# Tuning a minibinder against a ribonuclease P protein

The starting design is an 81-residue minibinder that rests two helices against its target, the ribonuclease P protein component from Nitrospirota.

Target sequence: MVEGLLKTEEPKGESGFRPPKVTLKRLTRPEIRNVFEKGRKVLSSAFVLFFIESRASTPPSYSIQVKKKLGTAAERNRTKRIFREALQRHKLLLKGYQLILIPRSDSKGIGLNDAVDQVMKIFLGMQRKK

Starting binder: EEEEELLSAEEIIEYVVEEMRYIMKIENSTSLSRSNYEMLRNLLIDLARDNGLPGELEELERRVWERYKKVVEERKAKAAQ

In silico complex, binder last:
Amino acid sequence: MVEGLLKTEEPKGESGFRPPKVTLKRLTRPEIRNVFEKGRKVLSSAFVLFFIESRASTPPSYSIQVKKKLGTAAERNRTKRIFREALQRHKLLLKGYQLILIPRSDSKGIGLNDAVDQVMKIFLGMQRKK
Amino acid sequence: EEEEELLSAEEIIEYVVEEMRYIMKIENSTSLSRSNYEMLRNLLIDLARDNGLPGELEELERRVWERYKKVVEERKAKAAQ
């Protein structure tokens, strides 16, 4: 961890786990506005999530919006990459959703494992609220 | 152009089993609800299709069910410790 990189090591092939290569789709600007206007809001310890269930059952669409106050450009880019990877790890479970993920500023040091856990936790909460 | 790397049957099963472990971890449970199991079954269907294995779905489902039983036993053993 001395590298200033959190636990964002490349996926370990030795664990026998490798996520699919299919890339999540990015929300368009109109879709982002629609999610903010008509979506629901949920919170985790690491981020705020806005979401709406999409009619299409295609791969989920997303936006990760890292606020400038979170940190330096390097810290913001790292945080965006961490949450993109966390979403990638669960992308097929997120099918049918349009998501806007806004990391909280105190999560700039978050590790990948924790981010993956937080994404699963939010997803299960979304299922319970229908 | 790097989209040609397909997952093997084993890798697909591991992906689904890992999601299963995450669900049980977050819910602090030793088993899956029916709705969570069906959700993972839908995941398996998507992975089989995306990786060129839709004709092997029945076998993949059987193997995932076998792995689920093992995960349940692992979690029960840990809970007893």

Binder helix 1 runs from the target's loop residues Phe17 and Pro20, past His90, to the helix bearing Asp117 and Met120. Helix 2 covers the target's hydrophobic Leu92, Leu93 and Phe123. All structures and binding effects here are computed estimates, with no experiment behind them. Mutations are always in the binder, and each mutant builds on the working design, the best one so far.

## Helix 1 and its surroundings

What does E11D, a shorter acid in helix 1, do?

Result: Predicted affinity is about unchanged. Binder Glu11 has no stable partner, and aspartate only grazes target Phe17 as the pose shifts.

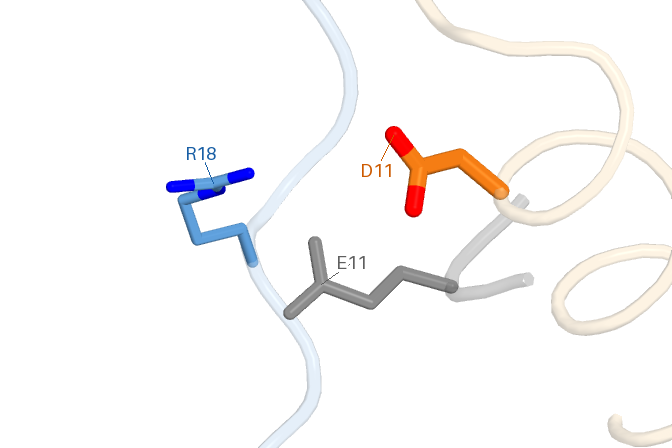
E11D near target Arg18, with the old side chain gray, the new one orange and the target's residues blue. In every panel, a dashed line is a polar contact in that particular model; the text goes by what most predictions agree on, which may be fewer bonds.

How does L7I, in the binder's leading loop, fare?

Result: Computed binding holds steady. Isoleucine loses leucine's contact with target Pro20, and binder Glu19 stops packing against target His90, apparently at little cost.

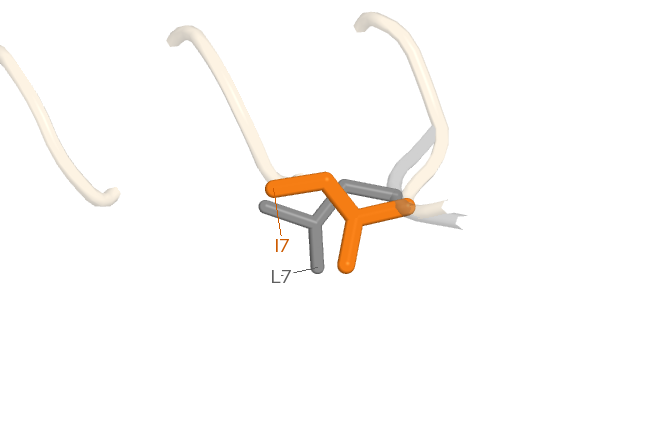
L7I, with the old binder overlaid on the new pose.

What happens with Y15E/E19D/E27A/L40Y, spanning both helices?

Result: Computed binding goes down, and no reliable pose emerges. The mutant removes the ring lying against target Phe17 and Pro20 and shortens the acid that hydrogen-bonds to target His90. Either could matter, whereas binder Glu27 and Leu40 had little or no contact.

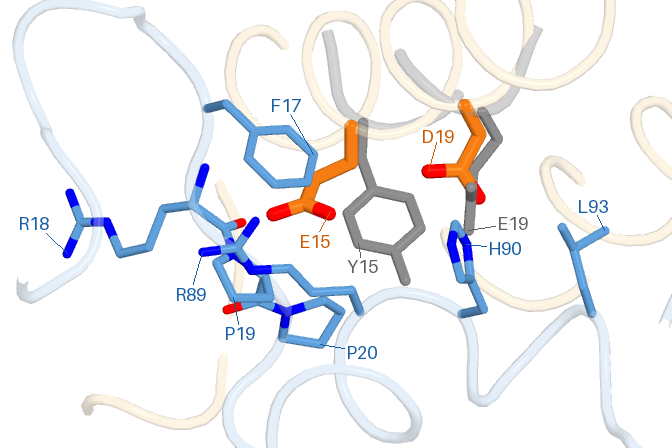
E19D and Y15E overlaid on the earlier pose, near target Phe17, Pro20 and His90.

And with E5M/E14H/E19A/N36A?

Result: Predicted affinity decreases, with the binder's placement uncertain. Three of the replaced residues only brush the target, so suspicion falls on position 19, where alanine cannot hydrogen-bond to target His90 and offers less surface to Leu93 and Met120.

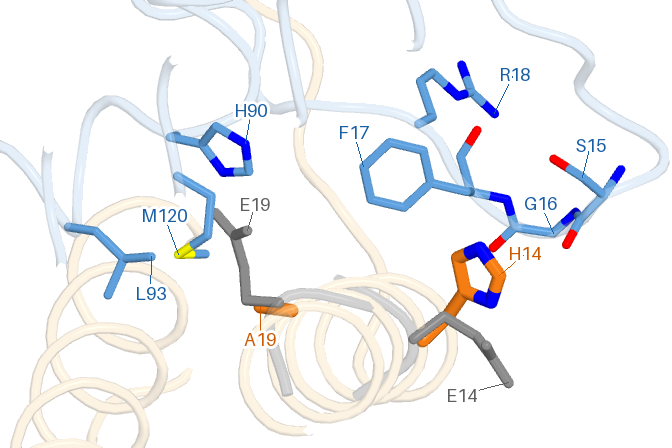
E19A and E14H overlaid on the earlier pose, near target Phe17, His90 and Met120.

What does Y15W/E19R/K25L/E27W do along helix 1?

Result: Computed binding goes down, without a dependable pose. Leucine cannot keep binder Lys25's salt bridge to target Asp117, and arginine reverses the charge beside target His90. The two bulky tryptophans may also contribute.

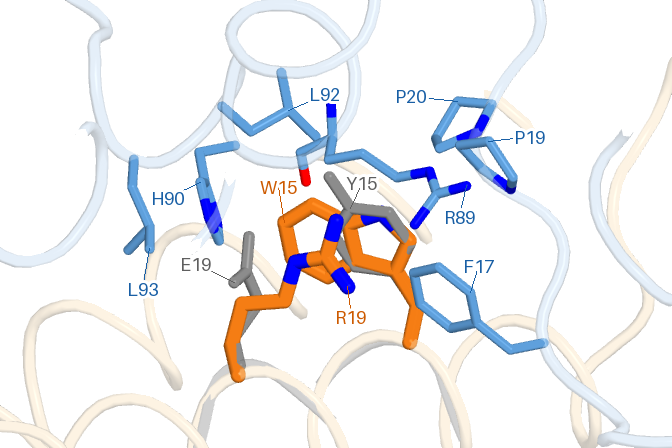
Y15W and E19R overlaid on the earlier pose, near target Phe17, Pro20 and His90.

How about E5Y/Y15Q/K25S/E27W?

Result: Predicted affinity decreases and the pose is unresolved, even with binder Glu19 intact. Both the ring against target Pro20 and the charge paired with target Asp117 are removed, but their effects cannot be separated from the rest.

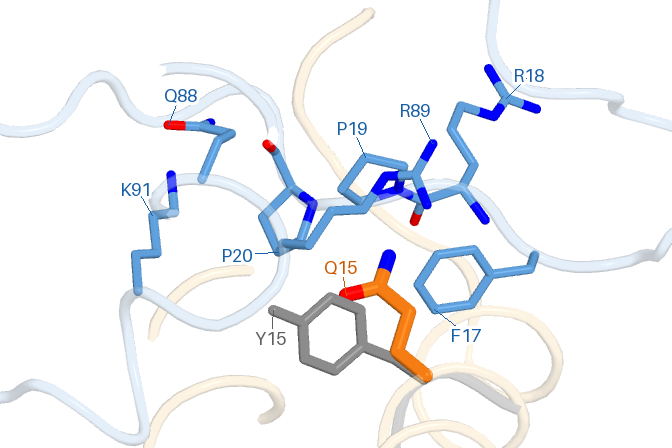
Y15Q overlaid on the earlier pose, near target Phe17, Pro20 and Arg89.

What follows from E5R/E18R/E19Q/M39E?

Result: Computed binding goes down, leaving no trustworthy pose. Binder Met39 lay against target Leu93 and Phe123, a nonpolar patch that probably disfavors glutamate. The altered charges at binder positions 18 and 19 could also hurt.

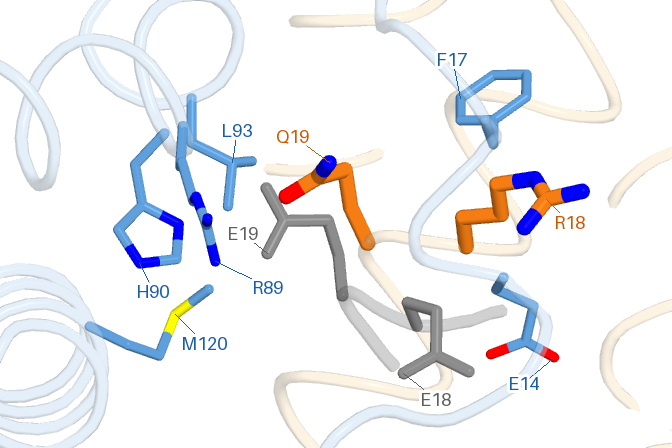
E19Q and E18R near target Phe17, Arg89 and His90.

Does the loop mutation E5A matter?

Result: Predicted affinity stays about level, though the pose moves. Binder Glu5 only skims target Lys21, so alanine has little to lose.

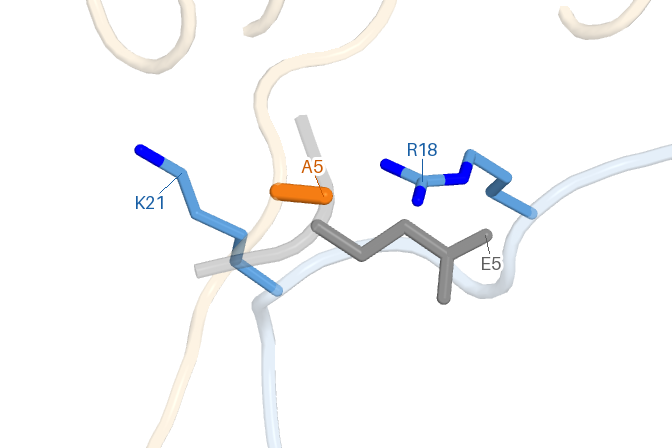
E5A near target Arg18 and Lys21.

What does E18M do in helix 1?

Result: Predicted affinity increases greatly, and this mutant becomes the working design. Glutamate lay against target Phe17, while methionine, in a shifted pose, meets target Arg89. Its flexible, nonpolar chain may suit arginine's hydrocarbon stem. In this pose binder Tyr15 hydrogen-bonds to the target backbone from His90 to Leu93, so the gain may be partly indirect.

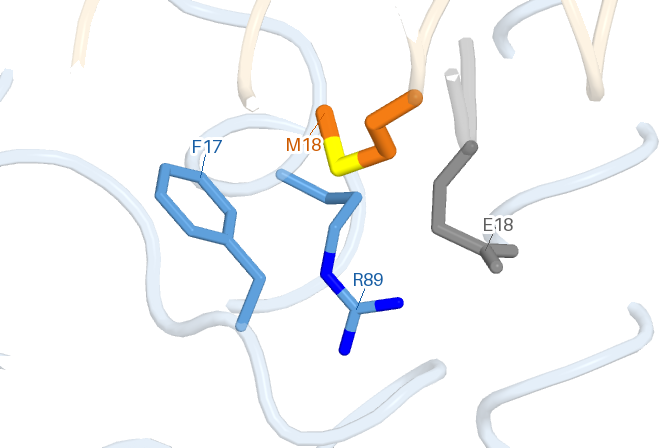
E18M near target Phe17 and Arg89.

## The shared face of helices 1 and 2

How does L7F/E14M/I23L/L43F fare?

Result: Computed binding goes down sharply, and the binder cannot be placed reliably. The original residues touched target Pro20, Phe17, Met120 and Leu93, respectively. The new shapes may fit poorly, but no single cause stands out.

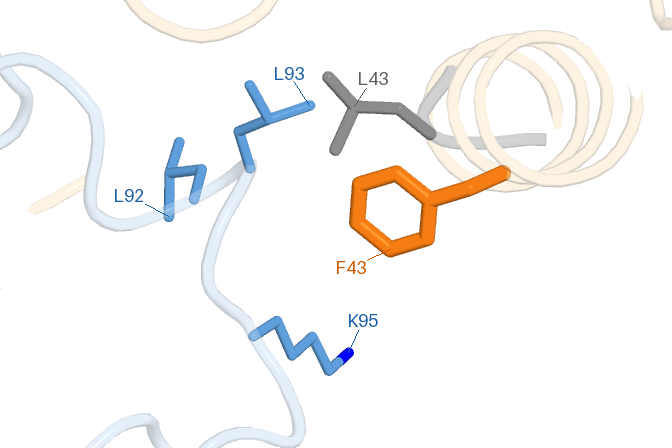
L43F overlaid on the earlier pose, near target Leu92, Leu93 and Lys95.

What about Y15H/Y22F/K25Q/I26L, all in helix 1?

Result: There is a large decrease in predicted affinity. As the pose shifts, binder His15 retains only target Leu92, binder Phe22 loses tyrosine's hydrogen bond to target Arg89, and binder Gln25 gives up the salt bridge to target Asp117. Position 26 keeps its partners, which points toward the other three.

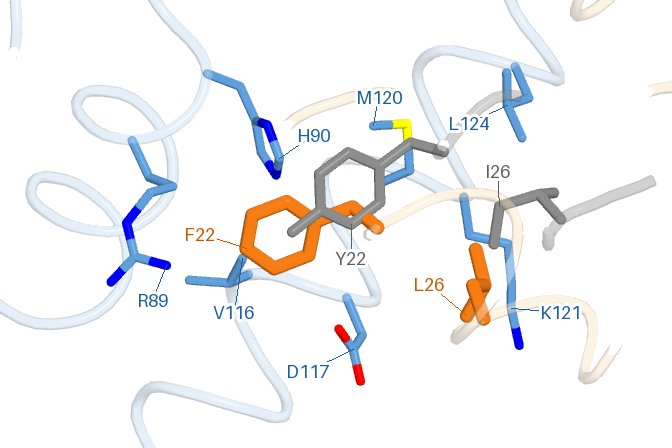
Y22F and I26L near target Arg89, His90, Val116 and Met120.

What does swapping one base for another, K25R, do?

Result: Computed binding goes down. Arginine keeps the salt bridge to target Asp117 but not the packing. The binder shifts, gaining contacts with target Leu124 and Arg128 while its Tyr15 loses some backbone hydrogen bonds, seemingly a poor trade.

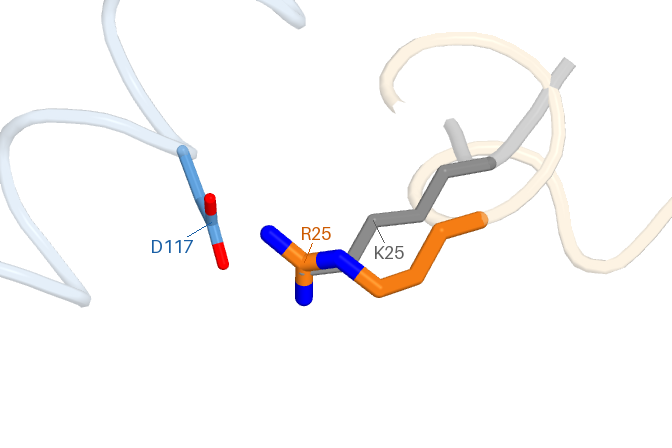
K25R beside target Asp117.

What does Y15H do alone?

Result: Predicted affinity decreases. In a shifted pose, the smaller ring touches only target Leu92, losing Phe17, Pro20, His90 and the backbone hydrogen bonds. The drop is smaller than with Y15H/Y22F/K25Q/I26L, suggesting that the accompanying mutations add to the harm there.

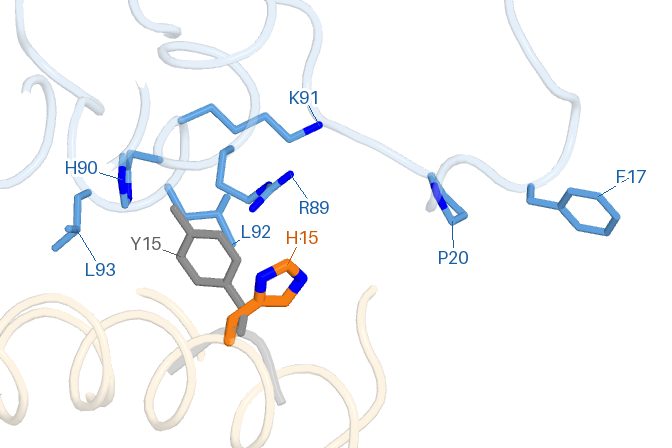
Y15H near target Phe17, Pro20, His90 and Leu92.

How does helix 2 take L47Y?

Result: Computed binding goes down. Tyrosine keeps leucine's contact with target Leu92, hydrogen-bonds to its backbone and reaches target Lys95. However, the pose moves and helix 1 loses hydrogen bonds to target Arg89 and Lys91, which may outweigh the local gain.

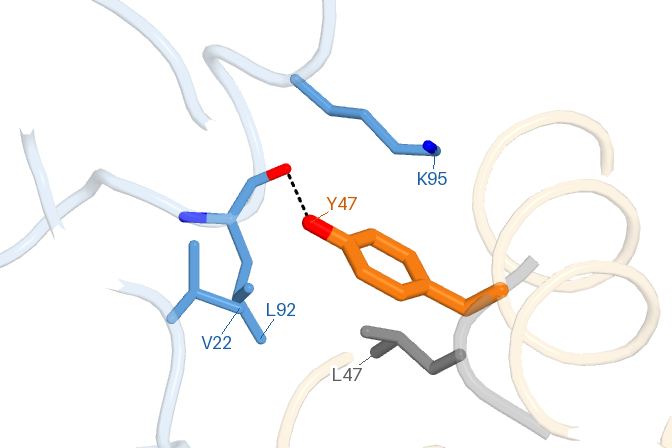
L47Y near target Val22, Leu92 and Lys95.

What comes of L7M/E14M/E19R/D46N?

Result: Predicted affinity decreases steeply, with no settled pose. A long, positive arginine replaces the glutamate fitted against target His90, Leu93 and Met120. That is a plausible cause, though position 19 is not tested alone.

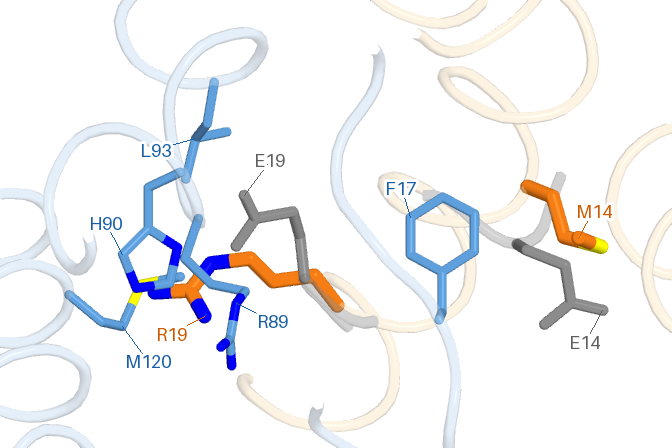
E19R and E14M overlaid on the earlier pose, near target Phe17, His90 and Met120.

What comes of E4D/E14D/I26V/L43F?

Result: Computed binding goes up, and all four mutations join the working design. Binder Phe43 spans target Leu92 and Leu93, where leucine reached only Leu93, so a broad ring may suit this patch. Binder Asp14 and Val26 keep their predecessors' partners, and Asp4 has none. Elsewhere, binder Glu27 gains a salt bridge to target Arg128, while binder Tyr15 loses backbone hydrogen bonds. No one mutation can take the credit, and L43F also appears in an earlier mutant that fares badly.

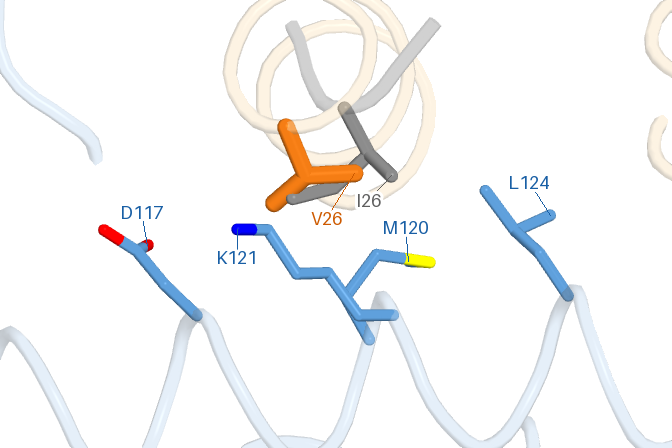
I26V near target Asp117, Met120, Lys121 and Leu124.

## The flanks of the helix 1 contact

What does Y15Q do in this setting?

Result: Predicted affinity is essentially the same. Glutamine keeps target Leu92 but loses Pro20, which binder Leu7 picks up as the pose shifts. The salt bridge to target Arg128 also lapses. Tyrosine may matter less now that its backbone hydrogen bonds are gone.

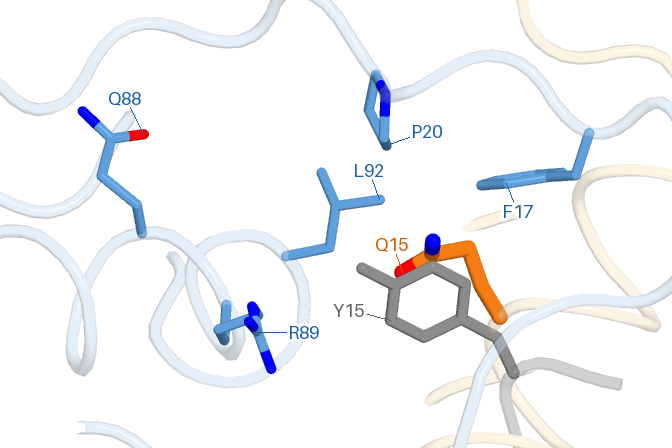
Y15Q near target Phe17, Pro20 and Leu92.

And K25R on this working design?

Result: Computed binding hardly moves, so lysine stays. Arginine loses lysine's salt bridge to target Glu10 but both pairs with and packs against target Asp117. That retained packing may explain why it is tolerated here and not earlier.

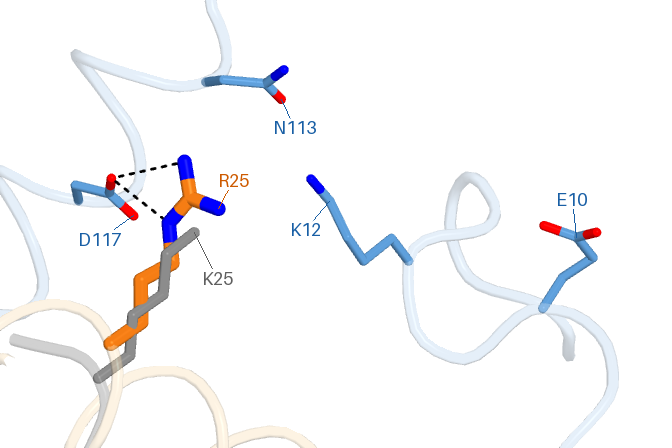
K25R near target Glu10 and Asp117.

## The whole interface

The best design carries E4D/E14D/E18M/I26V/L43F. Its predicted affinity is far above that of the start, and its interface is modelled with confidence.

Final binder: EEEDELLSAEEIIDYVVMEMRYIMKVENSTSLSRSNYEMLRNFLIDLARDNGLPGELEELERRVWERYKKVVEERKAKAAQ

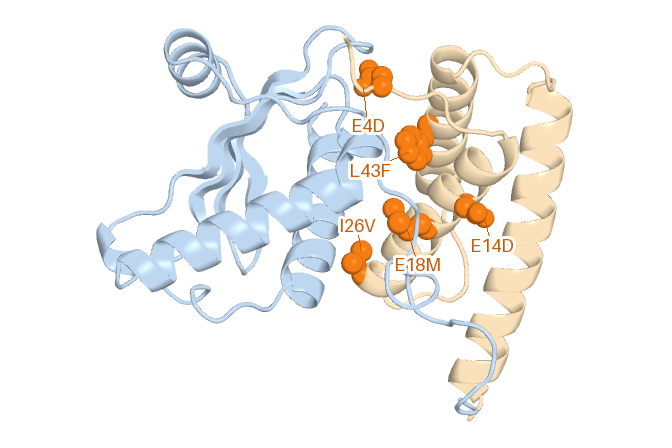
The final complex, with the target pale blue, the binder pale orange and side chains that differ from the start as orange spheres.

What does this target want from a binder? Along helix 1, the predictions favor glutamate at 19 to hydrogen-bond with target His90, tyrosine at 22 against target Arg89 and Val116, and a positive charge at 25, most safely lysine, for target Asp117. Aliphatic residues at 23 and 26 cover target Met120. Methionine at 18 gives the clearest computed gain, although it is not among the final design's steady contacts.

On helix 2, the predictions favor nonpolar side chains: binder Met39 against target Phe123, and binder Phe43 and Leu47 over the target's Leu92 and Leu93 patch. They disfavor histidine at 15, tyrosine at 47, and combinations that replace binder Glu19 or remove the charge at 25. Tolerance at positions 15 and 25 appears to depend on the rest of the design, so a mutation is best judged by its modelled effect across the whole interface.